This thread walks through one nanobody (VHH) and a series of swaps tried against attacin-A-like, a protein from the fruit fly *Rhagoletis zephyria*. The sequences come first, both numbered sequentially along the chain shown.

Target, attacin-A-like: MDINGVSSPNPIGGNDIRVQASKTFGDEKANATVGAFADGSTLGGPVVTGTFAQASANGHGLSVQRAHTPGIGSTLSAGAHANLFKNDTHAVSATAMHSRTQLQNDLKFDRSSIGVGYNHAQGHAATVTASRIPQFNMTTIDATAKANLWASPSRATTLDMTGNATHHLSGPLAGKNNFCGALGFTHRF
Starting nanobody: QVQLAETGGGLVQPGGARTLSCAASESISSFMMIGWYRQAPGKPRELVAEIIFDTYLRYGDSLKGRFTISRDNAANTVNLQMNNLAPEDTALYYCNAIDEYRDRYDSYWGQGTQVTVSS

In silico complex, binder last:
């Protein structure tokens, strides 16, 4: 049983704090993990709670998660992750995810996404993700970037600069862009 | 922090009309959902009308046809036009908005404005 947490800066402000308890079975070549989590923000708002399970083999994996936001709704997600390329410095991966969300007043919608991610050994990262919500005819492209500016010797604390860009390809917000960013400390405990 | 302020409540004669307005501290088009709920004494809170992703409109089942939700981008308000009011429409009317970012949902409520239809 592992209990751990992460506090990380959020591009819209404050820090997100996730605490989870999990148990992993198997080894580095093939393993499975089950757990529960709580996820909140230093800016306030409801604490999301949930459970998850995931399995990995040789850098590829599957996951499921159920998350509940009190008074607002719940989301059930399933995802897949694949290692496309990895060496000592660079890693490229692909992801796919599908979720179903139920909010207040029986509002339900699905989200499907695919993405490609890059990770550098020194803590830099970038992603590009395309997502679709068919109920609202919404298609978006989302890009993120992180630059690691400083790290403690153990890397338990890092100073990171992050950016996020969203472009709406279809739906009610078609043609619109959103940009945000943050500079702050990430702490793993 | 998002703040919502309702105006336009008061006493109304049966058959009358009234417009409620909800002013928001952020652009109303940035919310996933923004709209109106009401709560009559001794009854649960119920949906009156809402705008989803700045485009899709939903109305409470028994209210369609008499109430119309609209937005005023210049004033940054969401308005509820209520026509042919009856005593059963007496309630505290609330503005509610839901914001979403990376699968995190936040909900904001105004203080409410009372509409009273005399019998």
């Amino acid at each position: 049983m592992d209990i751990n947490g992460v506090s990380s800066p959020n591009p819209i402000g404050g820090n997100d704090i996730r605490v989870q308890a999990s148990k992993t079975f198997g080894d580095e070549k093939a393993n499975a993990t089950v757990g529960a989590f709580a996820d909140g923000s230093t800016l306030g708002g409801p604490v999301v709670t949930g459970t998850f399970a995931q399995a990995s083999a040789n850098g590829h994996g599957l996951s499921v998660q159920r998350a509940h936001t009190p008074g607002i709704g719940s989301t059930l997600s399933a995802g897949a992750h694949a290692n496309l390329f990895k060496n000592d410095t660079h890693a490229v991966s692909a992801t796919a995810m599908h979720s179903r969300t139920q909010l207040q007043n029986d509002l339900k919608f699905d989200r499907s996404s695919i993405g490609v991610g890059y990770n550098h050994a020194q803590g830099h990262a970038a992603t590009v993700t395309a997502s679709r919500i068919p109920q609202f005819n919404m298609t978006t492209i989302d890009a993120t970037a992180k630059a690691n500016l400083w790290a403690s010797p153990s890397r338990a604390t890092t100073l990171d600069m992050t950016g996020n860009a969203t472009h709406h390809l279809s739906g009610p917000l078609a043609g619109k862009n959103n940009f945000c960013g943050a500079l702050g400390f990430t702490h793993r405990f | 922090q998002v703040q919502l302020a309702e105006t336009g409540g008061g006493l109304v004669q049966p058959g009358g009309a009234r417009t409620l307005s909800c002013a928001a501290s952020e652009s109303i088009s940035s919310f996933m959902m923004i709209g109106w709920y009401r709560q009559a004494p001794g009854k649960p809170r119920e949906l009156v009308a809402e705008i989803i992703f700045d485009t899709y409109l939903r109305y409470g089942d028994s209210l369609k046809g008499r109430f119309t939700i609209s937005r005023d981008n210049a004033a940054n308000t969401v308005n509820l036009q209520m026509n042919n009011l009856a005593p059963e429409d007496t309630a505290l009317y609330y503005c509610n908005a839901i914001d979403e970012y990376r699968d995190r949902y936040d909900s904001y409520w105004g203080q409410g404005t009372q509409v009273t239809v005399s019998s």

The starting design sits on the target with all three CDRs plus a patch of framework. In CDR2, Phe53 lies against the target's Phe136, Met138 and Pro172, Tyr56 hydrogen-bonds to the backbone of Phe136, and Arg58 does the same to the backbone of Asn105. In CDR3, Tyr101 packs against the target's Ile12 and Cys180, Tyr105 against Ile72 and Leu103, while Glu100 and Arg104 form salt bridges with Arg111 and Asp39. Framework Tyr37 hydrogen-bonds to Gln104 and Asn105.

Every structure and every effect on binding here is a plausible estimate computed by a prediction model; nothing has been measured. Each trial makes three swaps at once on the working design, meaning the best one so far.

### Trial 1

The swaps are p.Phe53Tyr in CDR2, and p.Ile98Leu and p.Arg104Lys in CDR3. Phe53 covers the target's Phe136, Met138 and Pro172; Ile98 touches Gln104; Arg104 pairs with Asp39 and lies on Gly40.

With these swaps, this binder is predicted to grip the target better, so all three carry forward. Tyr53 keeps its old contacts and adds Leu173, Leu98 now rests on Ile72, and Lys104 forms salt bridges with both Asp16 and Asp39. A positive charge between two aspartates is a likely contributor, though the three effects can't be separated.

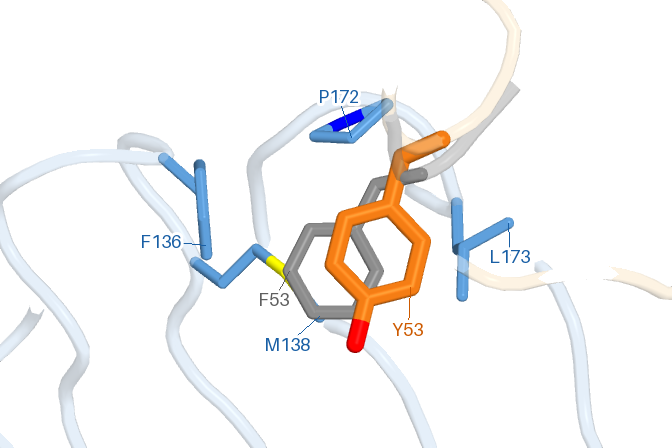
Close-up of p.Phe53Tyr, with the old side chain in gray, the new one in orange and the target's Phe136, Met138, Pro172 and Leu173 in blue. These views use one predicted model apiece and draw its polar contacts as dashes; the text follows the consensus of the predictions, so the two can differ.

### Trial 2

Next come p.Tyr56Leu and p.Arg58Gln in CDR2, with p.Tyr105Leu in CDR3. Tyr56 hydrogen-bonds to the backbone of the target's Phe136 and packs on Phe136 and Pro172. Arg58 hydrogen-bonds to the backbone of Asn105 and leans on Leu107. Tyr105 packs on Ile72 and Leu103.

Tagged with this set, the binder is now predicted to bind the target less readily, and the working design stays. Leu56 has no steady contact, while Gln58 keeps its hydrogen bond but not its packing. Leu105 holds both of its old partners. The probable cost is at 56, where leucine has no hydroxyl to offer the backbone.

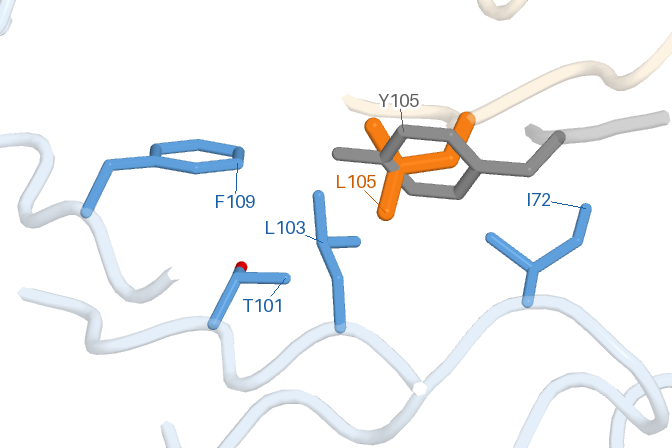
Close-up of p.Tyr105Leu beside the target's Ile72, Thr101, Leu103 and Phe109.

### Trial 3

This trial combines p.Met32Leu in CDR1, p.Arg58Phe in CDR2 and p.Asp106Thr in CDR3. Met32 packs on the target's Leu103, Phe109 and Phe136; Arg58 has the contacts described above; Asp106 only grazes Gly45, Pro46 and Ile72.

Our calculations indicate that this set strongly disfavors complex formation with the target, and none of it is kept. Leu32 and Phe58 are each left with a marginal contact, to Leu103 and Asn105. Thr106 picks up Ile12, but Tyr101 loses that same residue. Phenylalanine can't replace arginine's hydrogen bond, which may explain part of the drop.

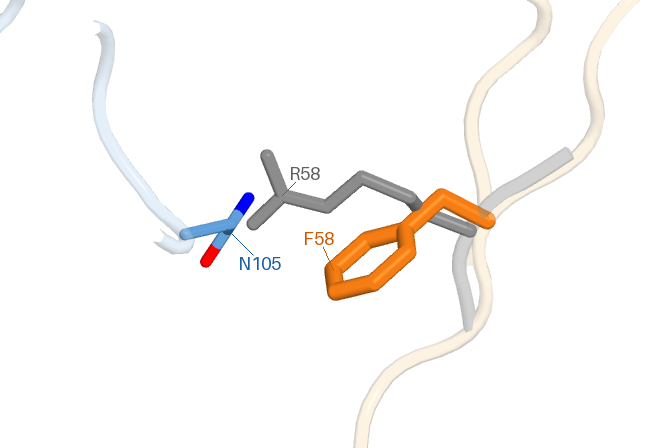
Close-up of p.Arg58Phe near the target's Asn105, with the old binder laid onto the new pose.

### Trial 4

The swaps are p.Thr55Lys in CDR2, and p.Tyr101Ile and p.Tyr105Pro in CDR3. Thr55 makes slight contact with the target's Pro172, Tyr101 packs on Ile12, and Tyr105 covers Ile72 and Leu103.

The triple variant, modelled in complex with the target, is seemingly a far weaker binder, so the working design is unchanged. The model doesn't settle on a trustworthy placement for these side chains, so there are no new contacts to interpret. Two aromatic rings leave CDR3 together, and that loss is a reasonable suspect.

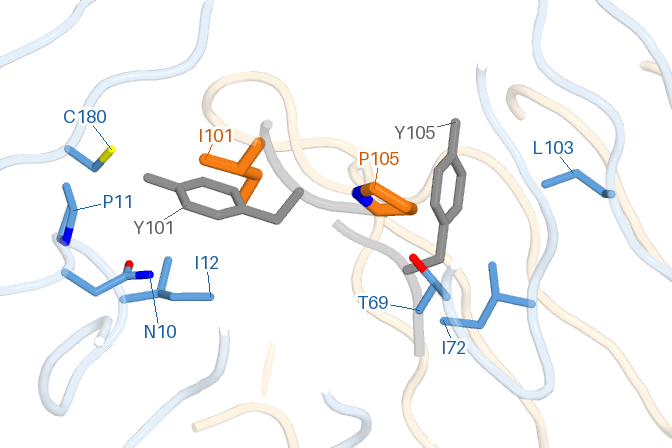
Close-up of p.Tyr105Pro and p.Tyr101Ile, with the target's Asn10, Pro11, Ile12, Thr69, Ile72, Leu103 and Cys180.

### Trial 5

Here p.Ile52Phe in CDR2 joins p.Tyr105Met and p.Asp106Phe in CDR3. Ile52 packs on the target's Leu107 and Phe136; Tyr105 and Asp106 sit as before.

The substitution set, standing against the working design, is predicted to underperform it by a wide margin, and it is dropped. Contacts are actually plentiful. Phe52 adds Leu103, Met105 spreads over Ile72, Gly73, Ser74, Thr101 and Leu103, and its backbone hydrogen-bonds to Thr69. Phe106 lands on Asp16, Asp39, Gly40, Ser41 and Val48. However, the whole pose shifts and Tyr56 loses its hydrogen bond. A greasy ring against two aspartates is a poor match, which may be part of the problem.

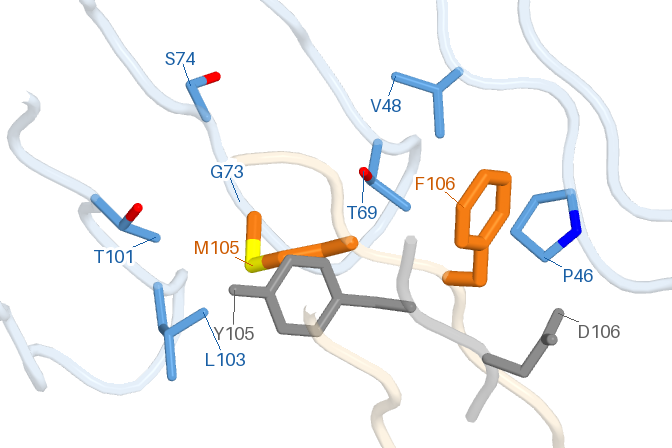
Close-up of p.Tyr105Met and p.Asp106Phe, with the target's Pro46, Val48, Thr69, Gly73, Ser74, Thr101 and Leu103.

### Trial 6

The swaps are p.Tyr53Arg and p.Tyr56Phe in CDR2, plus p.Asp103Ser in CDR3. Tyr53 covers the target's Phe136, Met138, Pro172 and Leu173, Tyr56 holds the Phe136 backbone, and Asp103 forms a salt bridge with Arg111.

With these swaps, this binder is predicted to grip the target much worse, and the working design stands. Arg53 keeps only Met138 and Pro172, while Phe56 and Ser103 have no steady contact. Phe56 differs from tyrosine only by the missing hydroxyl, so the lost hydrogen bond probably matters, although Ser103 also gives up a charge pair.

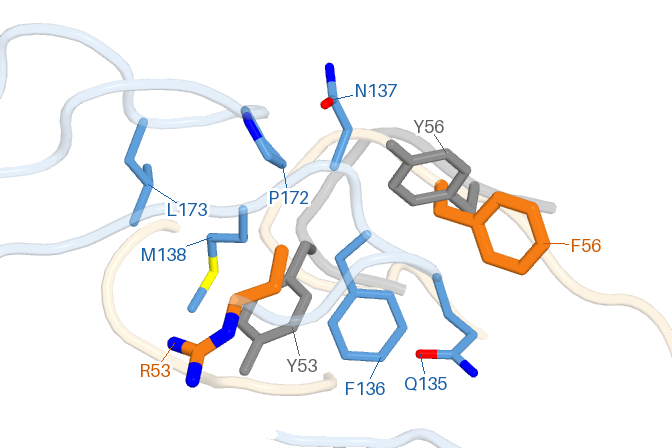
Close-up of p.Tyr53Arg and p.Tyr56Phe, with the target's Gln135, Phe136, Asn137, Met138, Pro172 and Leu173.

### Trial 7

This one has p.Tyr53Leu and p.Arg58His in CDR2, and p.Arg102His in CDR3. Tyr53 and Arg58 have their usual contacts, and Arg102 just brushes the target's Pro11 and Asn164.

Tagged with this set, the binder is predicted to bind the target less readily, so nothing carries over. Leu53 still reaches Phe136 and Pro172 but misses Met138 and Leu173. His58 packs on Asn105 without the hydrogen bond, and His102 remains marginal. Leucine offers less surface than tyrosine, a likely part of the loss at this greasy patch.

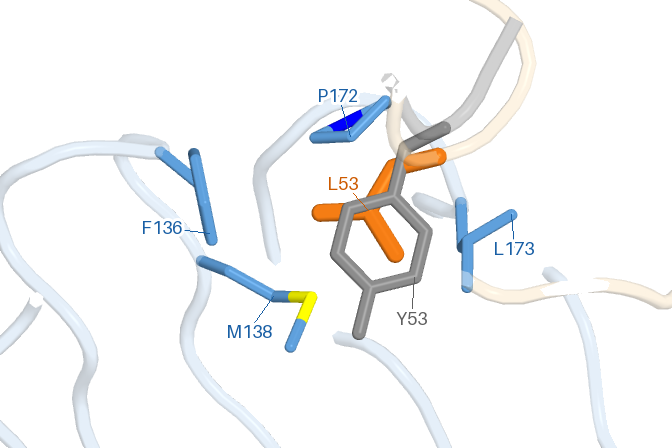
Close-up of p.Tyr53Leu against the target's Phe136, Met138, Pro172 and Leu173.

### Trial 8

Now p.Thr55Phe and p.Arg58Val in CDR2 are paired with p.Arg102Asn in CDR3. Thr55 grazes the target's Pro172, Arg58 holds the Asn105 backbone and packs on Leu107, and Arg102 sits at the edge.

Our calculations indicate that this set strongly disfavors complex formation with the target, and the working design remains. Phe55 does gain firm packing on Pro172, but Val58 and Asn102 have no steady contact. Valine is short and can't hydrogen-bond through its side chain, so the gap at 58 plausibly outweighs the gain at 55.

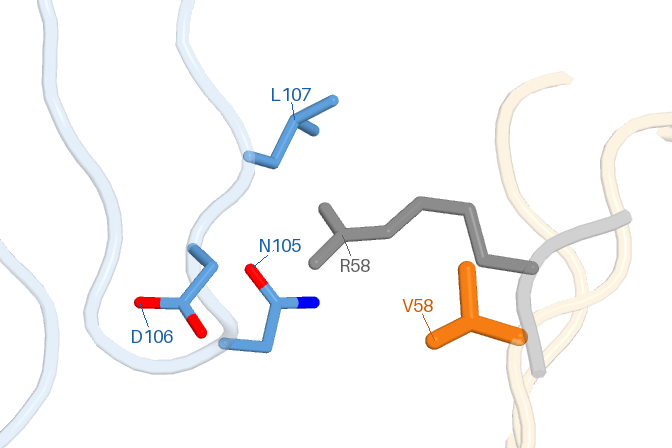
Close-up of p.Arg58Val near the target's Asn105, Asp106 and Leu107.

### Trial 9

The swaps are p.Tyr53Phe and p.Tyr56Asn in CDR2, with p.Arg102Thr in CDR3. The two tyrosines share the target's Phe136 and Pro172, and Arg102 has its light touch on Pro11 and Asn164.

The variant, modelled in complex with the target, is seemingly a far weaker binder, and it is set aside. Phe53 keeps Phe136 and Met138, Asn56 hardly meets Phe136, and Thr102 has no steady contact. Asp103, though unchanged, loses its salt bridge with Arg111. Asparagine is polar but small and lacks a ring, so it probably can't do Tyr56's job.

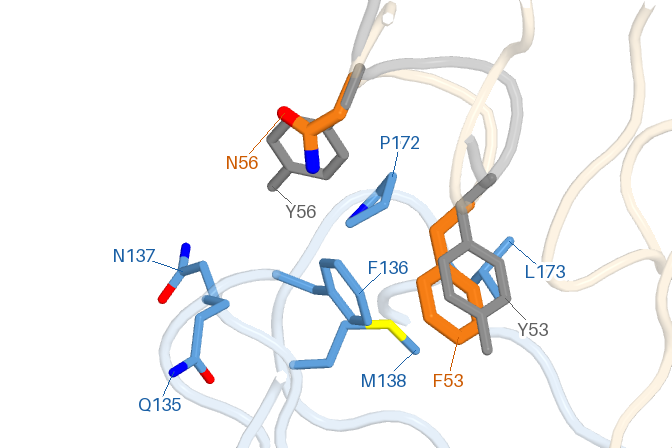
Close-up of p.Tyr53Phe and p.Tyr56Asn, with the target's Gln135, Phe136, Asn137, Met138, Pro172 and Leu173.

### Trial 10

All three swaps fall in CDR3: p.Asp103Asn, p.Lys104Tyr and p.Tyr105Phe. Asp103 pairs with the target's Arg111, Lys104 with Asp16 and Asp39, and Tyr105 packs on Ile72 and Leu103.

The substitution set is predicted to fall far short of the working design, which stays as it is. Asn103 scarcely meets Arg111. Tyr104 hydrogen-bonds to Asp39 and packs on Val48, and Phe105 even adds Thr101 and Phe109. Elsewhere, Arg102 gains a salt bridge with Asp16 and Tyr101 a hydrogen bond to Asn10. The likeliest cost is that two charged side chains facing opposite charges become neutral.

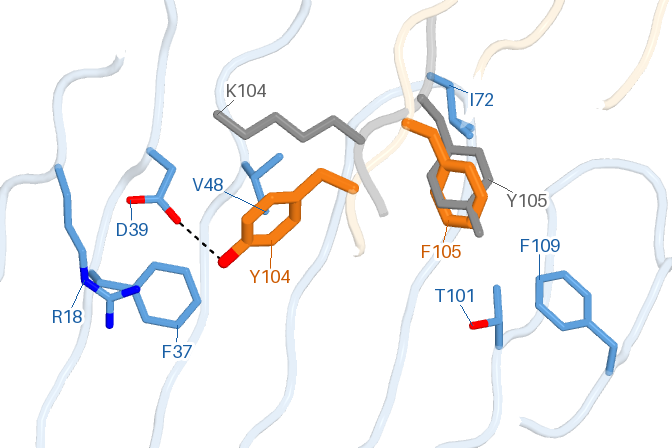
Close-up of p.Tyr105Phe and p.Lys104Tyr, with the target's Arg18, Phe37, Asp39, Val48, Ile72, Thr101 and Phe109.

### Trial 11

The swaps are p.Ile52Met and p.Tyr53Asp in CDR2, and p.Asp106Gly in CDR3. Ile52 fills in against the target's Leu107 and Phe136, Tyr53 covers its four-residue patch, and Asp106 is peripheral.

With these swaps, this binder is predicted to grip the target worse, so the working design holds. Met52 keeps Phe136 only, Asp53 keeps Pro172 and Leu173, and Gly106 skims Ile72. Tyr56 also loses its hydrogen bond. A charged aspartate is a poor fit for a largely nonpolar patch, a sensible partial explanation.

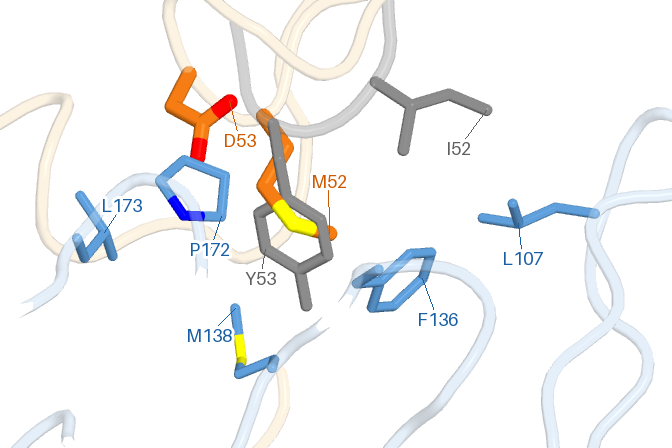
Close-up of p.Tyr53Asp and p.Ile52Met, with the target's Leu107, Phe136, Met138, Pro172 and Leu173.

### Trial 12

Here p.Ile52Phe in CDR2 returns, alongside p.Leu98Val and p.Arg102Leu in CDR3. Ile52 touches the target's Leu107 and Phe136, Leu98 rests on Ile72, and Arg102 is marginal.

Tagged with this set, the binder is predicted to bind the target far less readily, and it goes no further. Phe52 swaps Phe136 for Leu103, Val98 stays on Ile72, and Leu102 barely meets Asn164. Tyr56 loses Pro172 and Tyr105 loses Leu103, while Tyr101 gains a hydrogen bond to Asn164. Phe52's bulk may disturb its neighbors, but the contacts don't fully explain so large a drop.

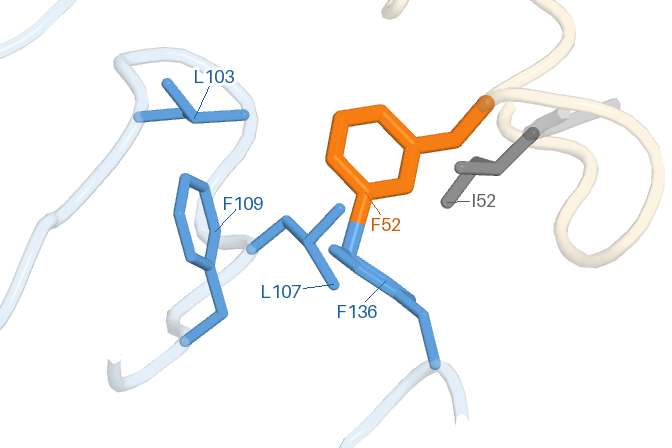
Close-up of p.Ile52Phe, with the target's Leu103, Leu107, Phe109 and Phe136.

### Trial 13

This trial uses p.Tyr53Phe and p.Arg58Val in CDR2, with p.Asp106Met in CDR3. The old residues have the same roles as before: a broad patch for Tyr53, the Asn105 backbone and Leu107 for Arg58, and light contact for Asp106.

Our calculations indicate that this set strongly disfavors complex formation with the target, leaving the working design in place. Phe53 loses only Leu173, and Met106 just brushes Ile12 and Gly44. Val58 has no steady contact, so the missing arginine is again the clearest suspect.

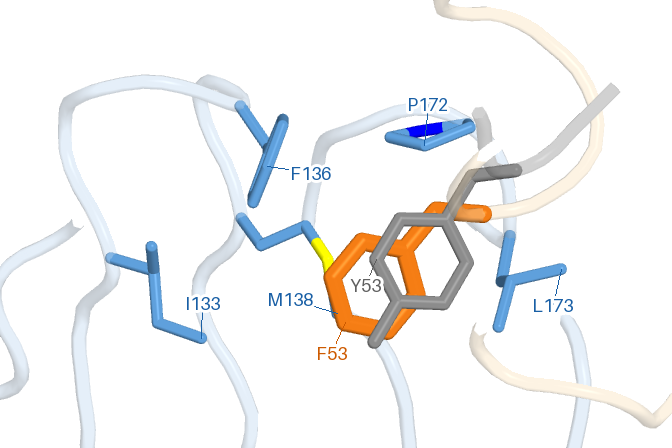
Close-up of p.Tyr53Phe, with the target's Ile133, Phe136, Met138, Pro172 and Leu173.

### Trial 14

The swaps are p.Tyr53Asp in CDR2, and p.Tyr101Thr and p.Arg102Asn in CDR3. Tyr53 covers the greasy patch, Tyr101 packs on the target's Ile12, and Arg102 sits nearby.

The variant, modelled in complex with the target, is seemingly a far weaker binder and is not kept. Asp53 retains only Pro172, and neither Thr101 nor Asn102 has a steady contact. The pose shifts, and Tyr56 loses both its hydrogen bond and Pro172. Removing two aromatic rings from nonpolar surroundings probably hurts.

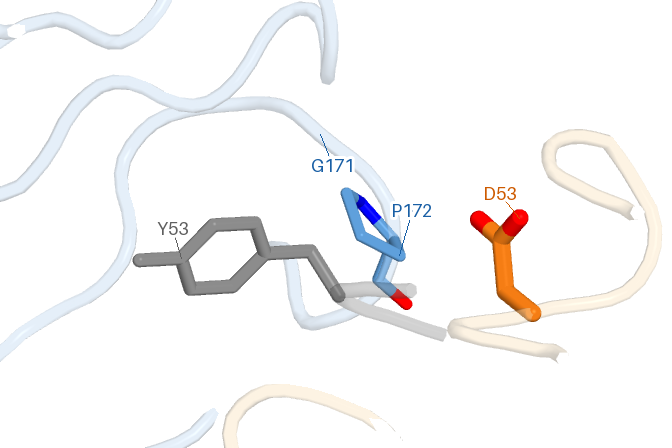
Close-up of p.Tyr53Asp near the target's Gly171 and Pro172, with the old binder laid onto the new pose.

### Trial 15

Now p.Ile52Leu and p.Tyr53Val in CDR2 go with p.Asp106Phe in CDR3. Ile52 bridges the target's Leu107 and Phe136, Tyr53 covers its patch, and Asp106 has only light contacts.

The substitution set is predicted to underperform the working design by a wide margin, and it is discarded. Leu52 keeps Leu107 alone, Val53 keeps Phe136 and Pro172, and Phe106 packs on Ile12. Tyr56 again loses its hydrogen bond and Pro172. Valine is much smaller than tyrosine, so reduced coverage at 53 is a fair guess.

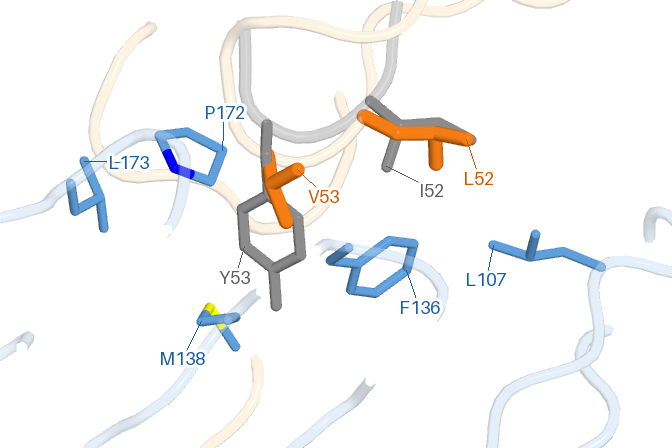
Close-up of p.Tyr53Val and p.Ile52Leu, with the target's Leu107, Phe136, Met138, Pro172 and Leu173.

### Trial 16

The swaps are p.Tyr56Trp in CDR2, and p.Leu98Ser and p.Ser107Lys in CDR3. Tyr56 holds the target's Phe136 backbone; Leu98 and Ser107 both pack on Ile72.

With these swaps, this binder is predicted to grip the target much worse, and the working design stays. Trp56 spreads over Leu107, Lys108, Gln135 and Phe136 but makes no hydrogen bond to that backbone. Ser98 barely reaches Ile72, while Lys107 touches Pro46 and Ile72. The pose shifts, costing Ile52, Tyr101 and Tyr105 one contact each. Trp56's extra bulk may be what pushes the loop out of place.

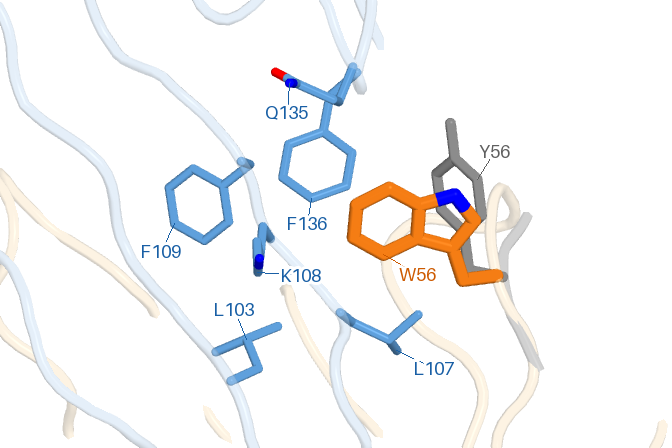
Close-up of p.Tyr56Trp, with the target's Leu103, Leu107, Lys108, Phe109, Gln135 and Phe136, and the old binder laid onto the new pose.

### Trial 17

This set is p.Tyr56His and p.Arg58Gln in CDR2, with p.Ser107Gly in CDR3. Tyr56 and Arg58 each hold a stretch of target backbone, at Phe136 and Asn105, and Ser107 packs on Ile72.

Tagged with this set, the binder is predicted to bind the target far less readily, so it is rejected. His56 packs on Phe136 without the hydrogen bond, Gln58 keeps its own bond to the Asn105 backbone, and Gly107 hardly touches Ile72. The pose shifts too. Gln58 preserves the bond but not arginine's charge or reach to Leu107, so position 56 is probably not the only cost.

### Trial 18

The swaps are p.Met33Thr in CDR1, p.Ile52Val in CDR2 and p.Tyr101Phe in CDR3. Met33 has no steady contact in the working design, Ile52 packs on the target's Leu107 and Phe136, and Tyr101 packs on Ile12.

Our calculations indicate that this set favors complex formation with the target, and all three swaps join the working design. Thr33 lightly touches Leu107, and Val52 keeps both of Ile52's partners. Phe101 now packs on Pro11, Ile12, Asn164 and Cys180, while Arg102 firms up on Pro11 and Thr55 on Pro172. The less polar ring suits this mostly nonpolar pocket, a likely but unisolated source of the gain.

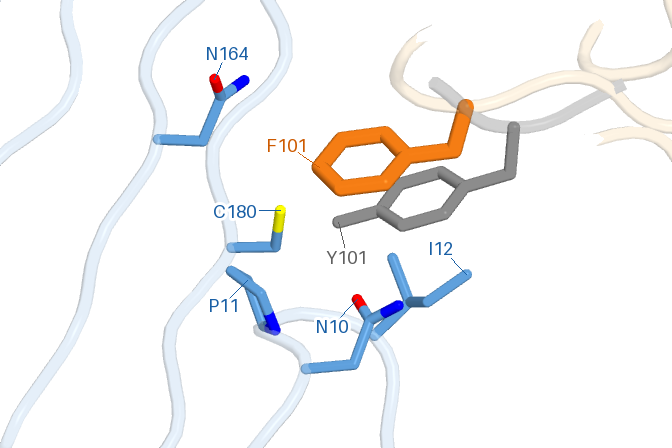
Close-up of p.Tyr101Phe, with the target's Asn10, Pro11, Ile12, Asn164 and Cys180.

### Where it ends up

The best design overall is the one from trial 18, carrying six swaps from trials 1 and 18. It is predicted to bind better than the starting design, with a confidently modelled interface.

Final nanobody: QVQLAETGGGLVQPGGARTLSCAASESISSFMTIGWYRQAPGKPRELVAEIVYDTYLRYGDSLKGRFTISRDNAANTVNLQMNNLAPEDTALYYCNALDEFRDKYDSYWGQGTQVTVSS

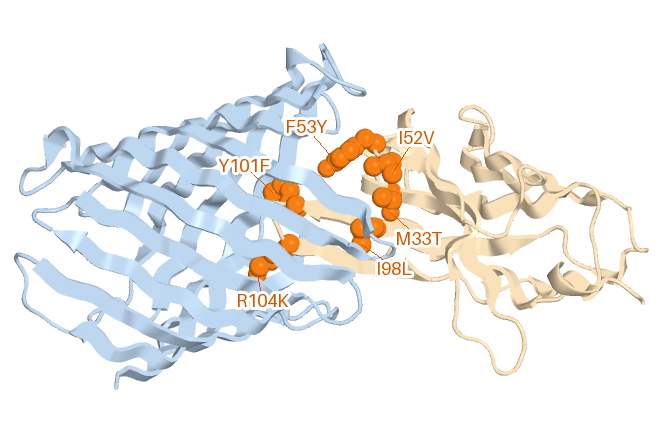
The whole final complex, with the target in pale blue, the binder in pale orange, and the side chains that differ from the start shown as orange spheres.

### What this target wants from a binder

No swap was ever tested alone, so these are leanings, not proofs. The predictions favor a CDR2 built on aromatic and hydrogen-bonding side chains. Position 53 wants a broad ring over the target's Phe136, Met138 and Pro172; tyrosine is in the best design, and sets with arginine, aspartate, leucine or valine all fall behind. Sets returning to phenylalanine do too, but with other harmful candidates present. Position 56 wants tyrosine, for both its ring and its bond to the Phe136 backbone: leucine, phenylalanine, asparagine, tryptophan and histidine all appear in losing sets. Position 58 wants arginine, since even glutamine, which keeps the bond to Asn105, comes with a loss. Position 52 seems to want a compact branched side chain, isoleucine or valine, not phenylalanine, methionine or leucine.

In CDR3, position 101 favors an aromatic ring among Pro11, Ile12 and Cys180, with phenylalanine in the best set. Position 105 is best left as tyrosine on Ile72 and Leu103, and position 98 as leucine. Charge should oppose charge: lysine at 104 faces Asp16 and Asp39, while acids at 100 and 103 face Arg111. What to avoid is neutralizing those charges, putting a charge on the patch under position 53, or adding bulk for its own sake, because several losing sets gain contacts while disturbing the rest of the pose.